The target was FAD synthase from a Candidatus Woesearchaeota archaeon.

Target sequence: MRSVMVFGTFDPLHEGHRFLFREAKKHGDSLTVVVARDKNVLRVKGNEPAHKEQDRLRHVRAEPHVDRAVLGHIDDVYRILEETRPAVICLGYDQRAFTDTLEAELARRSITATVIRLPAYRPETYKSSLIKKSNSFSTA

Starting minibinder sequence: SRAEELRRQGEALARETMREAPGGPDEEFIALARRLLEKYPPEDRPEIRRHFENFVALSAQLQ

Structure prediction before any mutation:
């Protein structure tokens, strides 16, 4: 099983997140989504999220491309990677600036994973491109 | 407690670094972070750095 992992707050879940899940799922057999903890959202942004973490987790679990959804850890954000050891980590467009830091931390922890930066969600542009790519997989 | 103070210091360092070098964790960001970390006693720096790195990673995950 080739596992893929993505991260986010998902507050609220929207079409950009669904694009993220569809694109990430192309890179493996199982998609695990890590949902940010309420405490960490408050810590970083200064405000509580609009939806509590259990509600955000439930909403993500209901999405068709999501095979597993879990809450992240409060103290060590990389610990979930040690515990799960995904084959692939996908970063959304707004997360790609942290690619090098993530790869350095993976090396430091001896975690073998491929880091992939996913394209930006743009409804007019990417919807047309996805339709064309989907149609091109018609051969045996 | 002492552990809580070190955590607060690491998070404050991260907020300052992200404010002053908002382009994300590039060479300028890392250089600034290292310079700011030197303001703390050498014995505290490893734990402060850990909390700094954790906060930066949290910020990325929240995007």
């Amino acid at each position: 099983m080739r596992s893929v992992m993505v991260f986010g707050t998902f507050d609220p879940l929207h079409e950009g997140h669904r694009f993220l899940f569809r694109e990430a799922k192309k890179h493996g057999d199982s998609l695990t989504v890590v949902v940010a903890r309420d405490k960490n959202v408050l810590r970083v942004k200064g405000n509580e999220p609009a939806h509590k973490e259990q509600d955000r987790l439930r909403h993500v679990r209901a999405e068709p491309h999501v095979d597993r959804a879990v809450l992240g850890h409060i103290d060590d954000v990389y610990r979930i990677l040690e515990e799960t050891r995904p084959a692939v980590i996908c970063l959304g467009y707004d997360q790609r600036a942290f690619t090098d830091t993530l790869e350095a931390e993976l090396a430091r922890r001896s975690i073998t994973a491929t880091v992939i930066r996913l394209p930006a969600y743009r409804p007019e542009t990417y919807k047309s491109s996805l339709i064309k790519k989907s149609n091109s997989f018609s051969t045996a | 407690s002492r552990a809580e103070e070190l955590r607060r210091q690491g998070e404050a360092l991260a907020r300052e670094t992200m404010r002053e070098a908002p382009g994300g964790p590039d060479e300028e960001f890392i250089a600034l972070a290292r310079r700011l970390l030197e303001k703390y006693p050498p014995e505290d720096r490893p734990e402060i750095r850990r909390h700094f790195e954790n906060f930066v990673a949290l910020s990325a995950q929240l995007q």

All structures were computed, and every statement about binding rests on a prediction for the interface, not on a measurement.

## Candidate 1: N54Q/L62M

The paired substitutions N54Q/L62M, in binder helix 3, were predicted to strengthen binding. N54 had only grazed the target's D75–V77 loop, whereas the longer glutamine hydrogen-bonded to D76 and the V77 backbone. M62 kept leucine's contacts with target V41, V44 and K45 and added A36 and N40, although a backbone hydrogen bond to T9 was absent from this model. Extra reach may have helped at either position. Both substitutions entered the template, the design on which subsequent candidates were built.

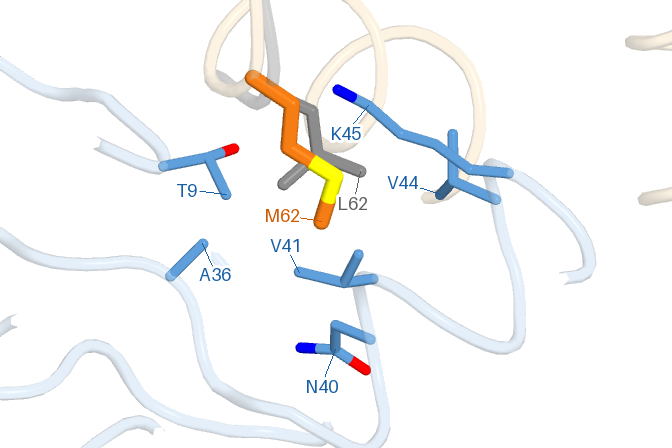
Binder L62M with target T9, A36, N40, V41, V44 and K45, showing the old side chain in gray, the new one in orange and target residues in blue. These views use one predicted model apiece and draw its polar contacts as dashes; the text counts only contacts that most of the models share.

## Candidate 2: Q61A

Q61A, in helix 3, was predicted to be tolerated. Alanine still touched target F7, kept the backbone hydrogen bond to Q95 and formed another with the G8 backbone. The glutamine amide therefore seemed to contribute little. The template was unchanged.

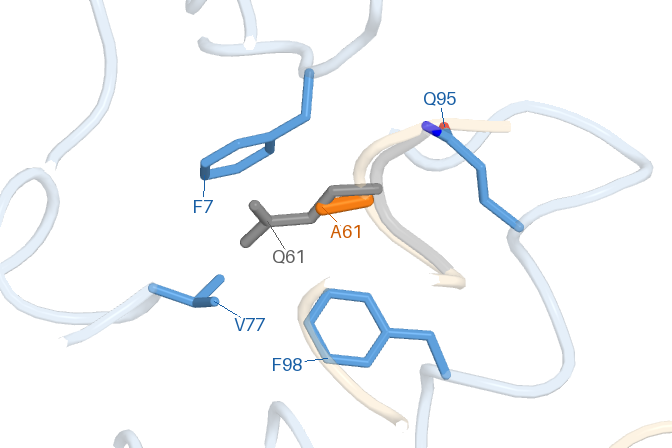
Binder Q61A with target F7, V77, Q95 and F98.

## Candidate 3: Q61M

Q61M ranked higher than the template. Methionine made the same backbone hydrogen bonds as alanine but extended beyond target F7 to V77, Y78 and F98. The predicted gain thus probably came from fitting a long nonpolar side chain among these hydrophobic residues. Q61M was carried forward.

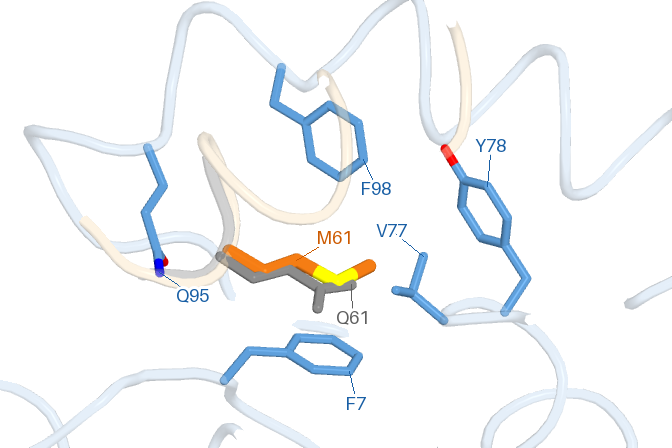
Binder Q61M with target F7, V77, Y78, Q95 and F98.

## Candidate 4: G23Y/L58I

G23Y/L58I was predicted to be severely damaging. Binder loop position 23 remained at the margin of target A97, and I58, in helix 3, met N40, V44 and V77 just as leucine had. Nearby, however, binder Q54 lost its hydrogen bonds to target D76 and V77. That loss may have mattered, as may the removal of a flexible loop glycine, but neither substitution could be singled out. Both were discarded.

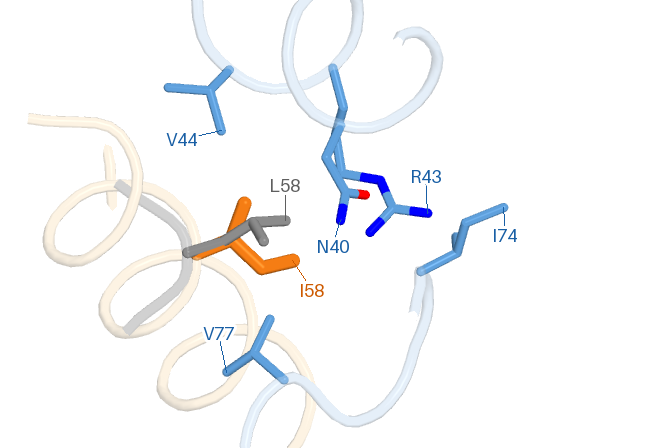
Binder L58I with target N40, R43, V44, I74 and V77.

## Candidate 5: E11D

E11D, in helix 1, was predicted to be advantageous. Aspartate preserved the salt bridge to target R43 and also lay against that residue. Binder R7 and L58 gained contact with R43, and the backbone of binder H51 hydrogen-bonded to it, while M61 lost target Y78. The shorter acid plausibly let the arginine settle closer to the binder. This candidate became the template.

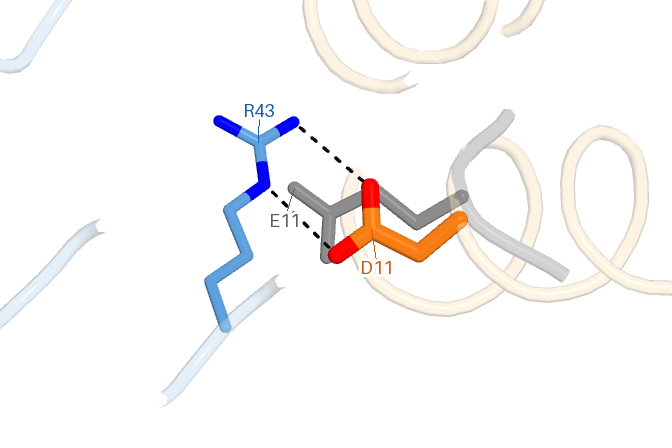
Binder E11D with target R43.

## Candidate 6: A57V/L58V

With A57V/L58V in helix 3, the binder was much less likely to bind, by the model. V57 added target V77 to alanine's contacts with Y78 and F98, but the shorter V58 no longer reached R43. Binder Q54 traded its hydrogen bonds to target D76 and V77 for one to the D75 backbone. Adjacent β-branched residues may have seated the helix less well, though their effects were not separated. Neither was kept.

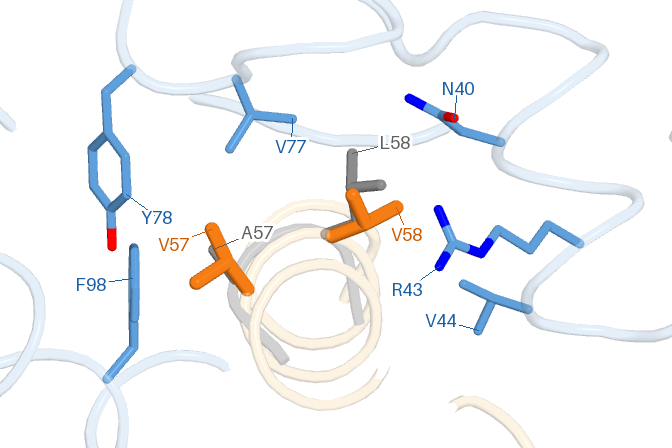
Binder A57V/L58V with target N40, R43, V44, V77, Y78 and F98.

## Candidate 7: D11G

D11G was predicted to weaken binding. Glycine offered no persistent target contact, so the salt bridge to R43 disappeared, along with the contacts that binder H51 and L58 had made with that arginine. This suggested that the acid organized the surrounding interface, although glycine may also have destabilized helix 1. D11 was retained.

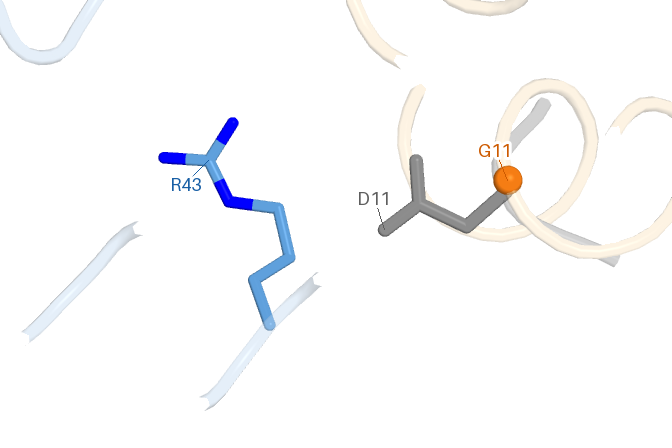
Binder D11G with target R43.

## Candidate 8: H51Y/L58F

H51Y/L58F, in helix 3, ranked far lower than the template. Y51 only brushed target R43, without the earlier backbone hydrogen bond. F58 kept target N40 and V77 but exchanged R43 and V44 for D76, and binder Q54 again lost its bonds to D76 and V77. The phenyl ring may have crowded out the glutamine, although Y51 could also have been responsible. The pair was rejected.

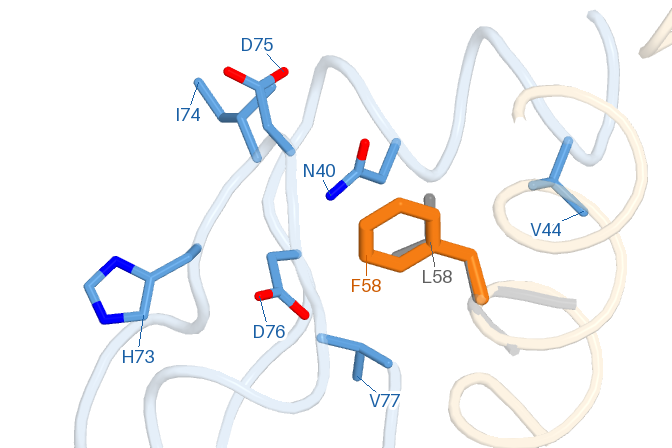
Binder L58F with target N40, V44, H73, I74, D75, D76 and V77.

## Candidate 9: S59V

S59V, in helix 3, was predicted to be harmless but brought no gain. Valine rested against target V44, which serine had scarcely reached. Binder M61 regained target Y78, while M62 lost A36 and N40, so the changes may have offset one another. The template kept S59.

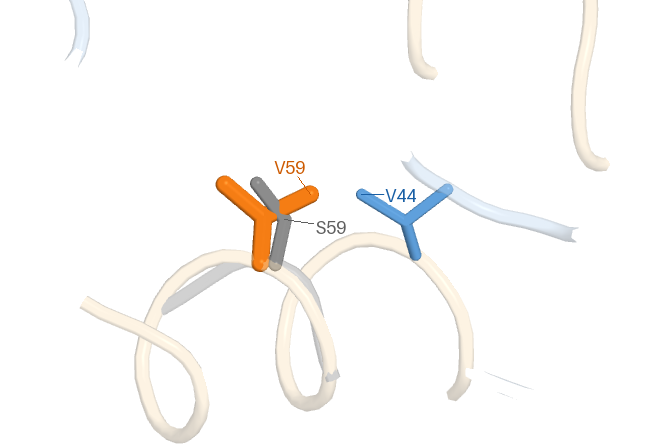
Binder S59V with target V44.

## Candidate 10: R15K/F55I

R15K/F55I left predicted binding essentially unchanged. In helix 1, lysine preserved arginine's hydrogen bond to the target R43 backbone and added contact with V44. In helix 3, isoleucine kept target R43 but lost the V44 contact made by phenylalanine. Lysine may have compensated for the smaller residue at 55, though this was not tested directly. Neither substitution was adopted.

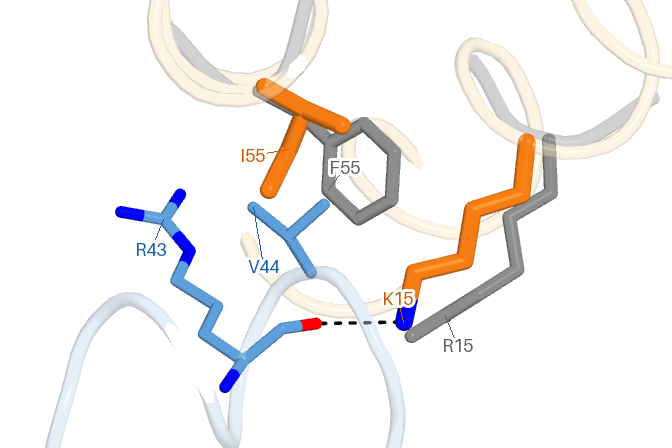
Binder R15K/F55I with target R43 and V44.

## Candidate 11: Q63R

Q63R, at the binder's C terminus, ranked level with the template. Arginine stayed against target D94 and added a hydrogen bond to its backbone, but formed no salt bridge. An extra polar bond at a presumably mobile chain end appeared to be worth little, and Q63 remained.

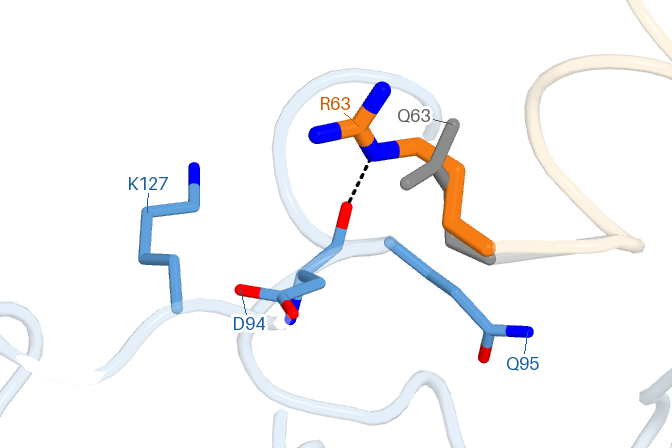
Binder Q63R with target D94, Q95 and K127.

## Candidate 12: R15K/L58I

The model treated R15K/L58I as tolerated. This time K15 made no lasting target contact, while I58 reproduced leucine's contacts with N40, R43, V44 and V77. Binder Q54 kept its hydrogen bonds. Isoleucine was therefore acceptable here, which suggested that the decline of candidate 4 involved G23Y or the earlier template. The current template stood.

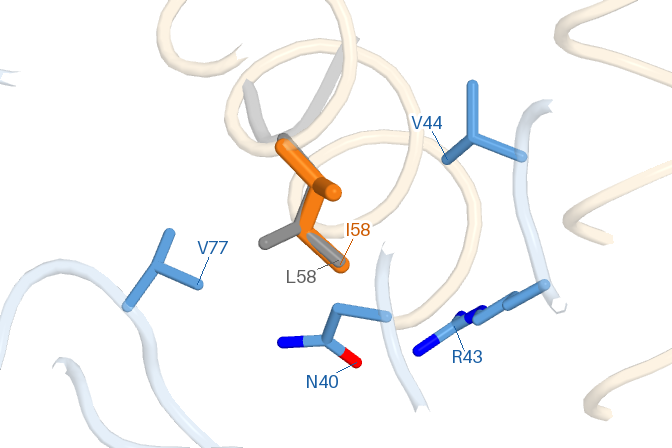
Binder L58I with target N40, R43, V44 and V77.

## Candidate 13: R15M/M62Y

R15M/M62Y was about as likely to bind as the template, by the model. M15 gave up the hydrogen bond to the target R43 backbone. Y62 kept the backbone bond to target T9 and the contact with A36, but left N40, V41, V44 and K45 for F7, G8, V34 and V77. The site apparently accommodated a large side chain in more than one way, and the bond from position 15 again looked dispensable. Neither change was carried forward.

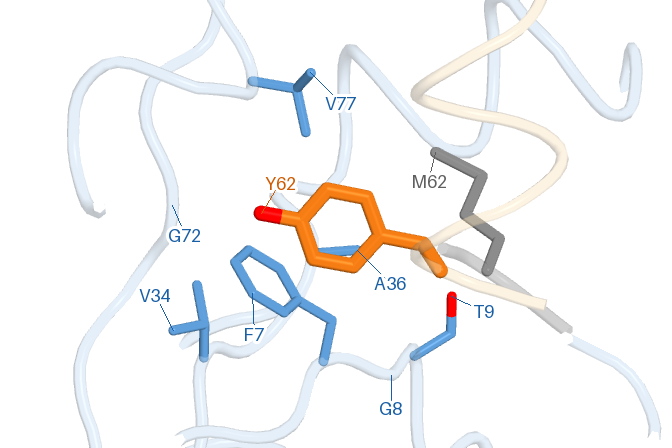
Binder M62Y with target F7, G8, T9, V34, A36, G72 and V77.

## Candidate 14: R7D

R7D, in helix 1, was predicted to be very harmful, and the binder could not be placed on the target with confidence. Binder R7 had lain against target R43 despite their like charges, so an acid might have seemed a better partner. No reliable contacts were available to explain the result. One possibility was that D7 repelled binder D11, a helical turn away, and upset the arrangement around R43. R7 was retained.

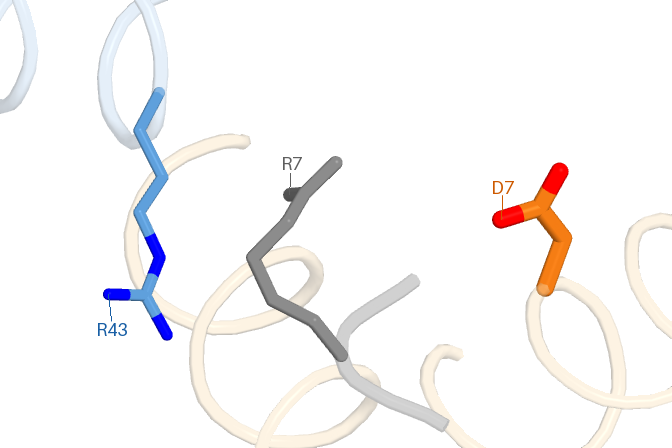
Binder R7D, laid onto the template's pose, with target R43.

## Candidate 15: F55L

For F55L, in helix 3, the prediction was weaker binding. Leucine still touched target R43 and V44, while binder M61 gained Y78 and M62 lost N40, so the contacts gave no clear explanation. The broader aromatic ring may have covered R43 and V44 better, with the isoleucine of candidate 10 perhaps tolerated because K15 accompanied it. F55 stayed in the template.

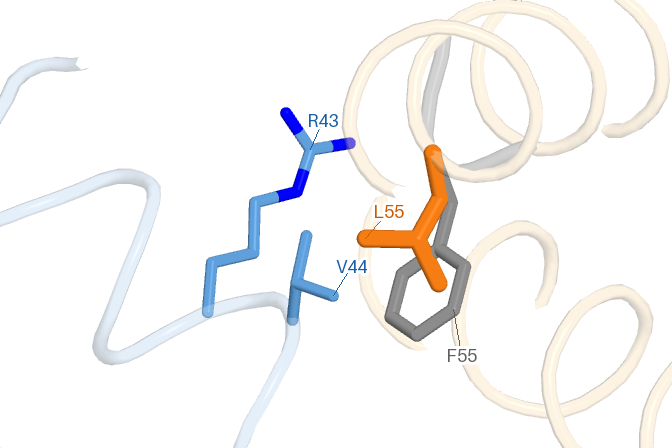
Binder F55L with target R43 and V44.

## Candidate 16: S59T

S59T made no appreciable difference to the ranking. Like serine, threonine was only marginally in contact with target V44, and binder M62 lost K45 without evident cost. Together with S59V, this suggested that position 59 was peripheral. The substitution was not adopted.

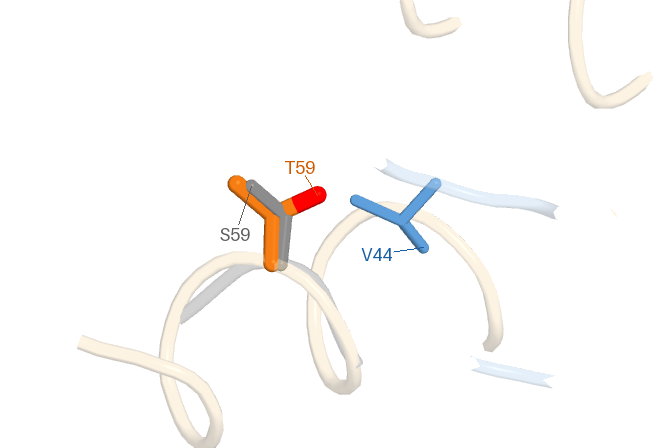
Binder S59T with target V44.

## Candidate 17: P25G/F55A

P25G/F55A was predicted to weaken binding greatly, and the binder adopted a different pose. A55 had no stable target contact where phenylalanine had covered R43 and V44. Loop position 25, formerly at the fringe of target A97 and T101, now lay loosely beside G46. Removing the ring and loosening the loop could each have contributed. Both substitutions were discarded.

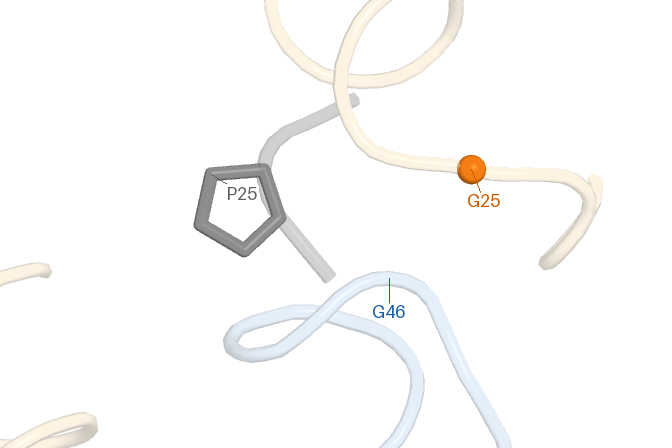
Binder P25G with target G46, with the template laid onto the new pose.

## Final design and target preferences

The best design was candidate 5, carrying E11D/N54Q/Q61M/L62M. It ranked far higher than the starting binder, and its interface was predicted with confidence.

Final sequence: SRAEELRRQGDALARETMREAPGGPDEEFIALARRLLEKYPPEDRPEIRRHFEQFVALSAMMQ

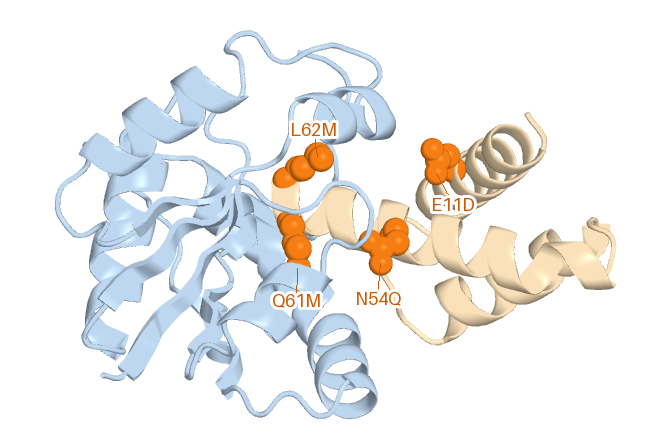
The final complex, with the target in pale blue, the binder in pale orange and side chains that differ from the start as orange spheres.

The predictions favored an interface carried by binder helix 3, with helix 1 holding target R43. Around that arginine, they favored a short acid at binder position 11, the original arginine at 7 and phenylalanine at 55, which also covered target V44. Along helix 3, they favored methionine at 61, against target F7, V77 and F98, and accepted leucine or isoleucine at 58, between V44 and V77. Glutamine at 54, bonded to target D76 and the V77 backbone, and methionine at 62, against A36 and the N40–K45 helix, were favored as a pair. Binder positions 15, 59 and 63 accepted the alternatives tried, as did 62 with tyrosine, without predicted benefit.

The single substitutions to avoid, by the model, were R7D above all, then D11G and F55L. The pairs G23Y/L58I, A57V/L58V, H51Y/L58F and P25G/F55A were all strongly disfavored. The last changed the pose, and the others each broke the hydrogen bonds from binder Q54 to target D76 and V77, so the predictions favored leaving that glutamine undisturbed.